# Shaping an antibody interface on a Gemmatimonadota cupin

The target is a cupin domain-containing protein from Gemmatimonadota. Its site spans strands and loops, with nonpolar residues such as P47, L87 and A89 alongside the acidic D68 and E70.

Target sequence: MKVMDVSAAAAAAVSANPTRPATAVVHDTPAVRLVVFRIEPGQQVAPHTNPGTVLLTVLSGRGTISGDGETHEVGEGSLVAYSRGELHAMRAGAEPFCLLATIIHPA

Starting antibody Fv: VH: EVQLVQSGAEVKKPGASVKVSCKASGFIIADHRIHWVRQRPGQGLEWIGWIKASRGKSMFDPKFQGKARITVDASISTAYLELSRLRSDDTAVYYCSRLQLLYWGQGTLVTVSS VL: AVVMTQTPLSLPVTLGQPASISCKSSQSLVPKFGAYFLNWFQQRPGQSPKRLIYLASKRDSGVPDRFSGSGSGTDFTLKISRVEAEDLGVYYCWQSQQSPSTFGQGTKLEIK

A model of the two together, with the target as the first chain:
């Protein structure tokens, strides 16, 4: 059993480039990869895909999440589920926007 | 595995209507934009429109407005394209697709002839 | 509506040689999240279209690396570094940046 404080991991995450979101891999196995993001106001994660299933869980703050030609404003407790190969992008609002990405690899 | 499986070929007379089905597996069809694309014999691809049933929203290329109707029956995981007042130049293969046209159905030939 | 113009409409090739296909939009495509929603499709005879490139330059899973896409604004290009027999067919660009979404006319890649 592994217990992780993903909110603390997102708060402690660092970025080598101050213009890009801070990230940290908190769990990584052949089946699943967990990544935390802290996106500051004025930062974004550009549109991209994953061959696996991506779930985004909002840990804190508010921001914009996009997929399949749509954009939604989301906040703490929101979960966004993507299909395999679906485009997704994320942008912070007025405050730091922290996310947990759960990536379930293809079998 | 994500799949889109379409209904079989149709032969219709001018003035009739046709309803092509697109059955989805591996996702909840109402939560996604389902696109329709046609290809007339020897011609290129034409985008018709999309529906997202969970949001009650659809979009059409203006040249199909009033000609095409797109619906979803979520209980059987099926999208439909209905074409009315068929003409011979509506003879085409009709495709359904999703995720910015990443996944495609196999196509349905609709032939309109007297 | 944004008109997408492909050139050439027919592209005779020798196997093993490069090929290049142009797609121009009637209006400058404005990036969303810093990206162009410009896609390239391949259609082999008798088959459904297959997406090769998304976001103007990114290859879909399983697409050979001899395919590359580039461009911005109004001008987009698909390149094949070495044409193989399996590459023969029709290629389409498609923009989903602005509604209605629109295809180019297609470019038929065929043996010289």
């Amino acid at each position: 059993m592994k217990v992780m404080d993903v909110s603390a991991a997102a708060a402690a995450a660092v970025s080598a480039n101050p213009t890009r979101p801070a990230t940290a891999v908190v769990h990584d196995t052949p089946a699943v990869r967990l990544v935390v993001f802290r996106i500051e106001p004025g930062q974004q994660v550009a549109p991209h895909t994953n061959p696996g299933t991506v779930l985004l869980t909002v840990l804190s703050g508010r921001g914009t999440i996009s997929g399949d030609g749509e954009t939604h404003e989301v906040g703490e407790g929101s979960l966004v589920a993507y299909s395999r190969g679906e485009l997704h992008a994320m942008r912070a609002g007025a405050e730091p926007f922290c996310l947990l990405a759960t990536i379930i690899h293809p079998a | 595995e994500v799949q889109l499986v379409q209904s079989g070929a149709e032969v219709k007379k001018p003035g009739a209507s046709v309803k092509v089905s697109c059955k989805a597996s591996g996702f909840i069809i109402a939560d996604h934009r389902i696109h329709w694309v046609r290809q007339r014999p020897g011609q290129g691809l034409e985008w018709i429109g999309w529906i997202k049933a969970s949001r009650g929203k659809s979009m059409f290329d203006p040249k199909f407005q009033g000609k095409a109707r797109i619906t979803v029956d979520a209980s059987i995981s099926t999208a439909y394209l209905e074409l009315s007042r068929l003409r011979s130049d509506d003879t085409a293969v009709y495709y359904c697709s999703r995720l910015q046209l990443l996944y495609w159905g196999q196509g349905t030939l609709v032939t309109v002839s007297s | 509506a944004v008109v997408m113009t492909q050139t050439p409409l027919s592209l005779p090739v020798t196997l093993g040689q490069p090929a290049s296909i142009s797609c121009k939009s009637s209006q400058s495509l404005v990036p969303k999240f810093g990206a162009y929603f410009l896609n390239w499709f391949q259609q082999r005879p008798g088959q459904s279209p297959k997406r090769l490139i998304y976001l103007a330059s990114k290859r879909d899973s399983g697409v050979p690396d001899r395919f590359s896409g580039s461009g911005s604004g109004t001008d987009f290009t698909l390149k094949i570094s070495r044409v193989e027999a399996e590459d023969l067919g029709v290629y389409y660009c498609w923009q989903s940046q602005q509604s209605p979404s629109t295809f180019g006319q297609g470019t038929k890649l065929e043996i010289k």

All structures and outcomes here are computed predictions, untested by experiment. Numbering is sequential along each chain; binder residues carry the prefix VH or VL, and unprefixed residues belong to the target.

At the start, VH R33 and VH K52 form salt bridges with E70, while CDR-H3 meets the loop around S83 and E86. VL F33 rests against Q44, P47, S66, A89 and R91, and VL A35, VL F37, VL Y54 and VL L55 together cover P47 and L87.

## The acidic patch and the surrounding loops

The first mutant combines VH R33M, VH K52I and VH L102N, one in each heavy-chain CDR, and the predicted effect is strongly negative. It removes the charges that pair with E70 and the leucine that lies against G85, and no reliable pose emerges. Lost charge pairing is a plausible cause, although the replacements are not separated.

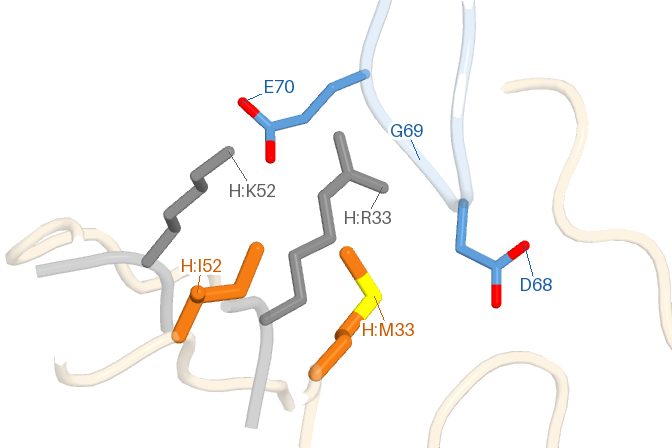
VH R33M and VH K52I are shown with old side chains in gray, new ones in orange, and target D68, G69 and E70 in blue. Here and below, any dashes link polar atoms that lie close in one sampled model; the text counts only contacts that most of the models share.

With VH L102R, VL F37Y and VL S99D, the modelled interface improves. The CDR-L1 tyrosine keeps the phenylalanine's contacts with P47 and L87, the arginine gives up G85, and the CDR-L3 aspartate, like the serine, has no stable partner. Elsewhere, VL F33 trades packing against Q44 for M90, and CDR-H3 loosens from S83. These contacts do not clearly explain the gain. All three replacements enter the working design, the best so far and the basis for comparison.

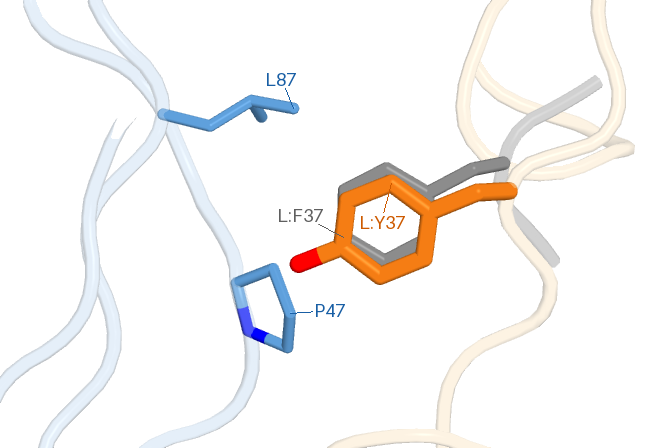
VL F37Y is shown beside target P47 and L87.

## The light-chain face and its neighbours

The mutant carrying VH L99G, VL F33R and VL Y37E comes out far behind in the prediction. The leucine against E86 disappears, charged side chains replace the rings around P47, and the antibody cannot be placed with confidence. Burying charge on this largely nonpolar surface is probably costly, and arginine may also be repelled by R91.

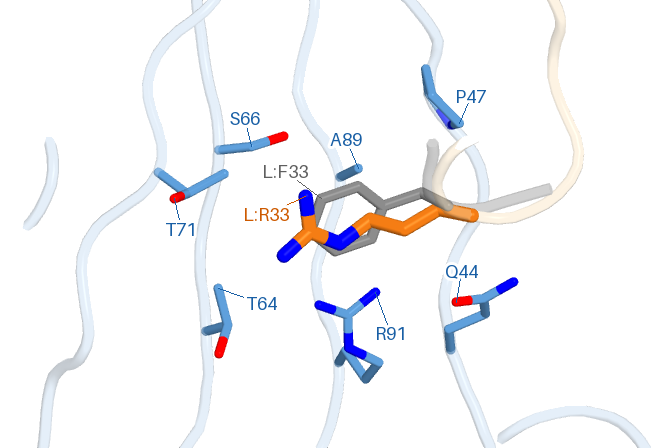
VL F33R, laid onto the earlier design's pose, appears with target residues including P47, A89 and R91.

VL Q98D alone has an essentially neutral predicted effect. Neither glutamine nor aspartate engages the target steadily from this CDR-L3 position, and the replacement is not kept.

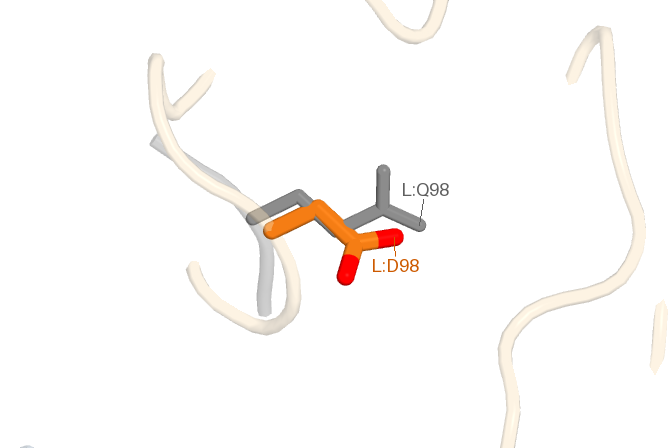
VL Q98D is shown with no target residue near enough to draw.

Under VL F33V, VL Y54F and VL L55W, the modelled interface deteriorates sharply. Valine lacks the reach of the ring that spans P47 to R91, the framework phenylalanine lacks the hydroxyl for the hydrogen bond to T49, and tryptophan may crowd the space leucine fills against P47 and L87. Without a dependable pose, these explanations remain inferences.

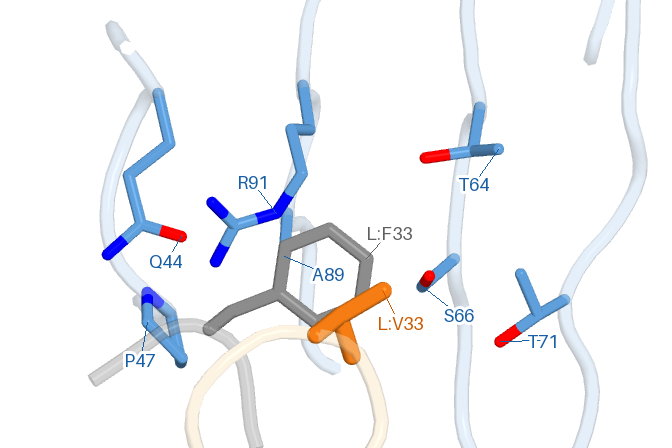
VL F33V is shown among target residues including P47, S66, A89 and R91.

For VH L99H, VL Y37W and VL Y54H together, the predicted effect is negative. VH H99 keeps E86 and adds a hydrogen bond to the G85 backbone, while VL W37 extends to D68 and G69. However, VL H54 loses T49 and only grazes L87, and D68 passes from VH R33 to VH Q100. The new contacts apparently fail to repay those lost.

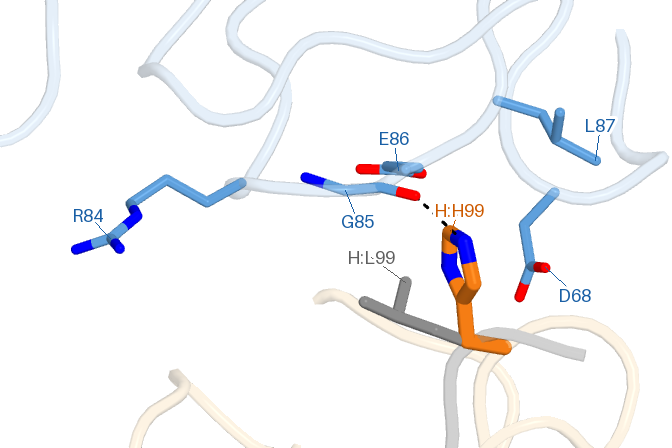
VH L99H is shown with target D68 and the stretch from R84 to L87.

Combining VH H32K, VL F33W and VL Y54N puts the mutant far behind in the prediction. The side chains that hydrogen-bond to S83 and T49 are both replaced, and no trustworthy pose remains. Tryptophan preserves aromatic character but may fit poorly where phenylalanine sits, a possibility this combination cannot isolate.

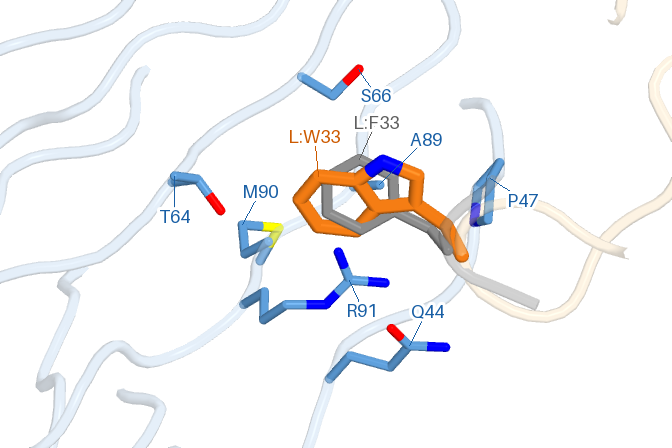
VL F33W is shown with target residues including Q44, P47, M90 and R91.

## The rim near Q44 and H72, and CDR-L3

VL G34D leaves the prediction about level. Where glycine merely brushes Q44, the CDR-L1 aspartate forms a hydrogen bond, and neighbouring VL F33 gains packing against Q44 while losing T71. The new bond may do little more than replace bonds to water. The working design keeps glycine.

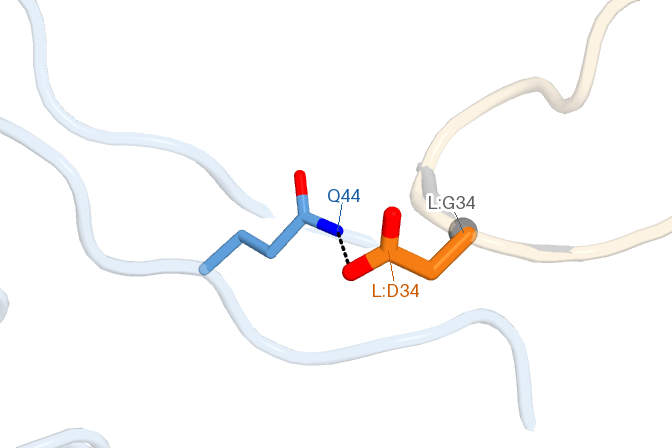
VL G34D is shown next to target Q44.

The predicted effect of VH R55K, VH R98H and VL G34L is strongly negative. In CDR-H2, arginine's salt bridge to E70 and hydrogen bond to H72 dwindle to glancing contacts with lysine. The histidine loses a faint contact with S83, the leucine settles against Q44, and the whole pose shifts. Which replacement drives that movement is unresolved.

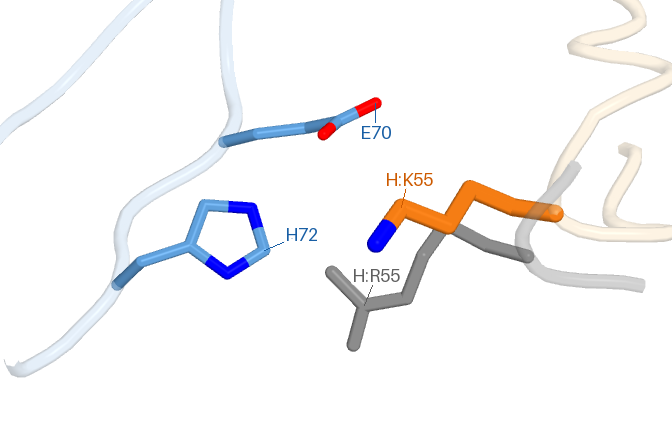
VH R55K is shown with target E70 and H72.

VL P100R, in CDR-L3, comes out ahead in the prediction and joins the working design. Neither proline nor arginine holds a steady contact with the target. Elsewhere, VL F33 gains T64 and VH R33 loses part of its hold on D68. The benefit belongs to this single replacement but seems indirect, perhaps arising from altered loop shape or added positive charge near an acidic site.

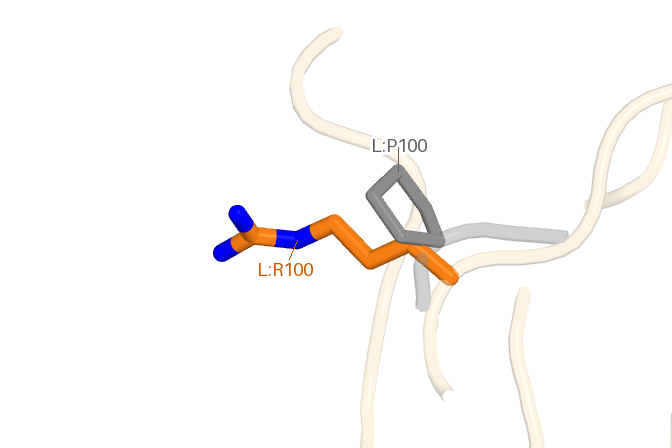
VL P100R is shown without target residues, as none lies close enough.

With VH R55L, VL K58R and VL Q98N, the modelled interface fares about the same. The leucine exchanges arginine's contacts with H72 for packing against E70, and VH R33 recovers its contacts with D68. VL position 58 still skims P47, and VL position 98 remains unengaged. Arginine therefore appears dispensable at VH position 55, though none of these replacements is carried forward.

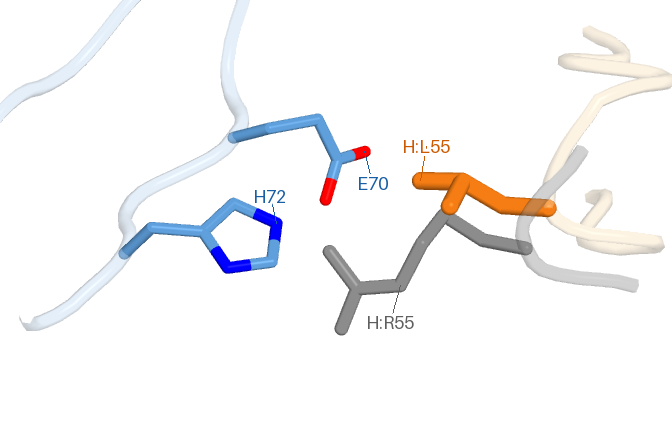
VH R55L is shown beside target E70 and H72.

## The surface around P47 and L87

The mutant with VH H32N, VH R98L and VL F33S falls behind in the prediction. Asparagine preserves the hydrogen bond to S83, and the leucine forfeits only a marginal contact there. Serine retains P47 but loses the backbone hydrogen bond to Q44 and all packing against T64, S66, T71, A89, M90 and R91. Uncovering this strand surface is the likeliest cause.

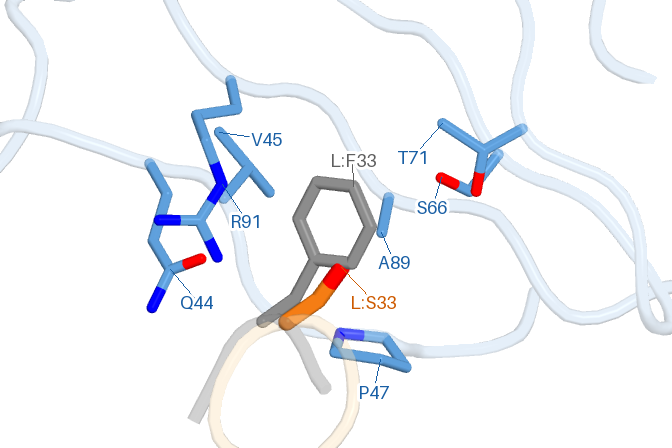
VL F33S is shown with target residues including Q44, P47, T71 and R91.

When VH R33K, VL F33M and VL G34Y are introduced, the modelled interface deteriorates severely. No convincing pose is found to compare with the earlier contacts at D68, G69, Q44 and the strands. Lysine keeps the charge and methionine the nonpolar character, so shape may matter too, although the bulky tyrosine could also be responsible.

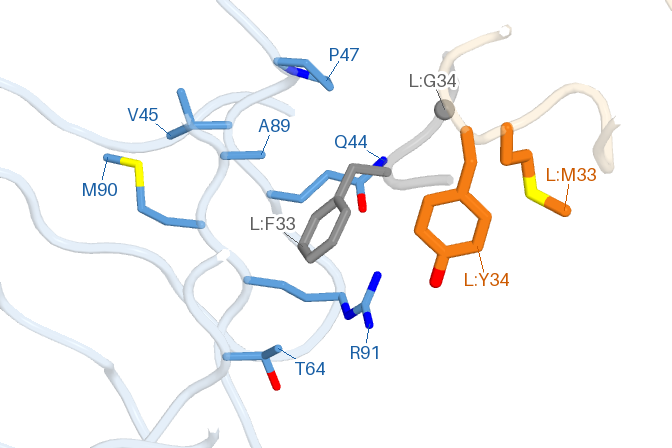
VL F33M and VL G34Y, laid onto the earlier design's pose, appear with target residues including Q44, P47 and A89.

VH H32R, VL K32F and VL L55R together have a large negative predicted effect. The original residues respectively bond to S83, graze P47, and lie against P47 and L87; the mutant's placement is uncertain. A charged CDR-L2 side chain facing that nonpolar pair is one reasonable explanation.

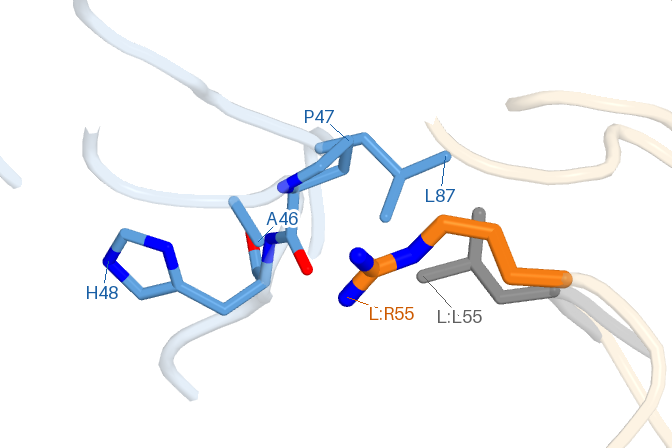
VL L55R, laid onto the earlier design's pose, appears with target A46, P47, H48 and L87.

With VH R55L, VH L99G and VH Q100L, the mutant comes out ahead in the prediction, and all three are kept. In CDR-H3, VH L100 rests against D68 and L87, which glutamine scarcely reaches, while VH G99 gives up E86. VH L55 lies against H72 without the former hydrogen bond. VH R33 moves from D68 and G69 to pack against E70, and G69 instead meets VL K32 and VL Y37. Better nonpolar coverage of L87, perhaps eased by a flexible glycine, may explain the gain, but no replacement can be credited alone.

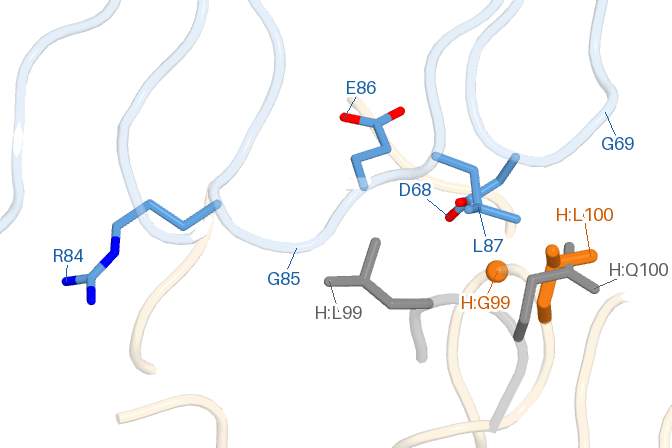
VH Q100L and VH L99G are shown with target D68, G69 and R84 to L87.

## The assembled interface

This working design is the best overall, far ahead of the start in the prediction and with a confidently modelled interface. It carries VH R55L, VH L99G, VH Q100L, VH L102R, VL F37Y, VL S99D and VL P100R.

Final sequence: VH: EVQLVQSGAEVKKPGASVKVSCKASGFIIADHRIHWVRQRPGQGLEWIGWIKASLGKSMFDPKFQGKARITVDASISTAYLELSRLRSDDTAVYYCSRGLLRYWGQGTLVTVSS VL: AVVMTQTPLSLPVTLGQPASISCKSSQSLVPKFGAYYLNWFQQRPGQSPKRLIYLASKRDSGVPDRFSGSGSGTDFTLKISRVEAEDLGVYYCWQSQQDRSTFGQGTKLEIK

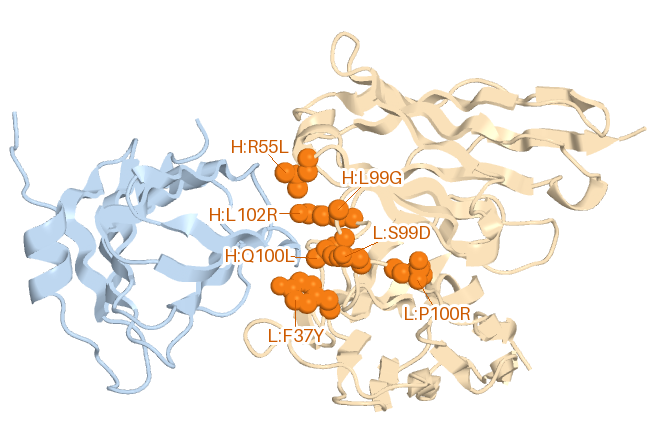
The whole final complex shows the target in pale blue, the binder in pale orange, and side chains that differ from the start as orange spheres.

The predictions favor phenylalanine at VL position 33, spread across P47 and the adjoining strands. Every mutant replacing it falls behind, although each also carries other changes. Around P47 and L87, they favor aromatic or aliphatic side chains, supplied by VL Y37, VL Y54, VL L55 and VH L100. Polar contacts complete the interface: positively charged VH R33 and VH K52 pair with E70, VH H32 bonds to S83, and VL K32 bonds to the G69 backbone. Leucine is acceptable at VH position 55, and arginine is preferred to proline at VL position 100 despite making no steady contact.

The predictions disfavor combinations that put charge in place of the nonpolar cover on P47 and L87, remove the partners of E70, or replace VL F33 or VL Y54. An added hydrogen bond at the rim, as with Q44, brings no evident predicted benefit by itself.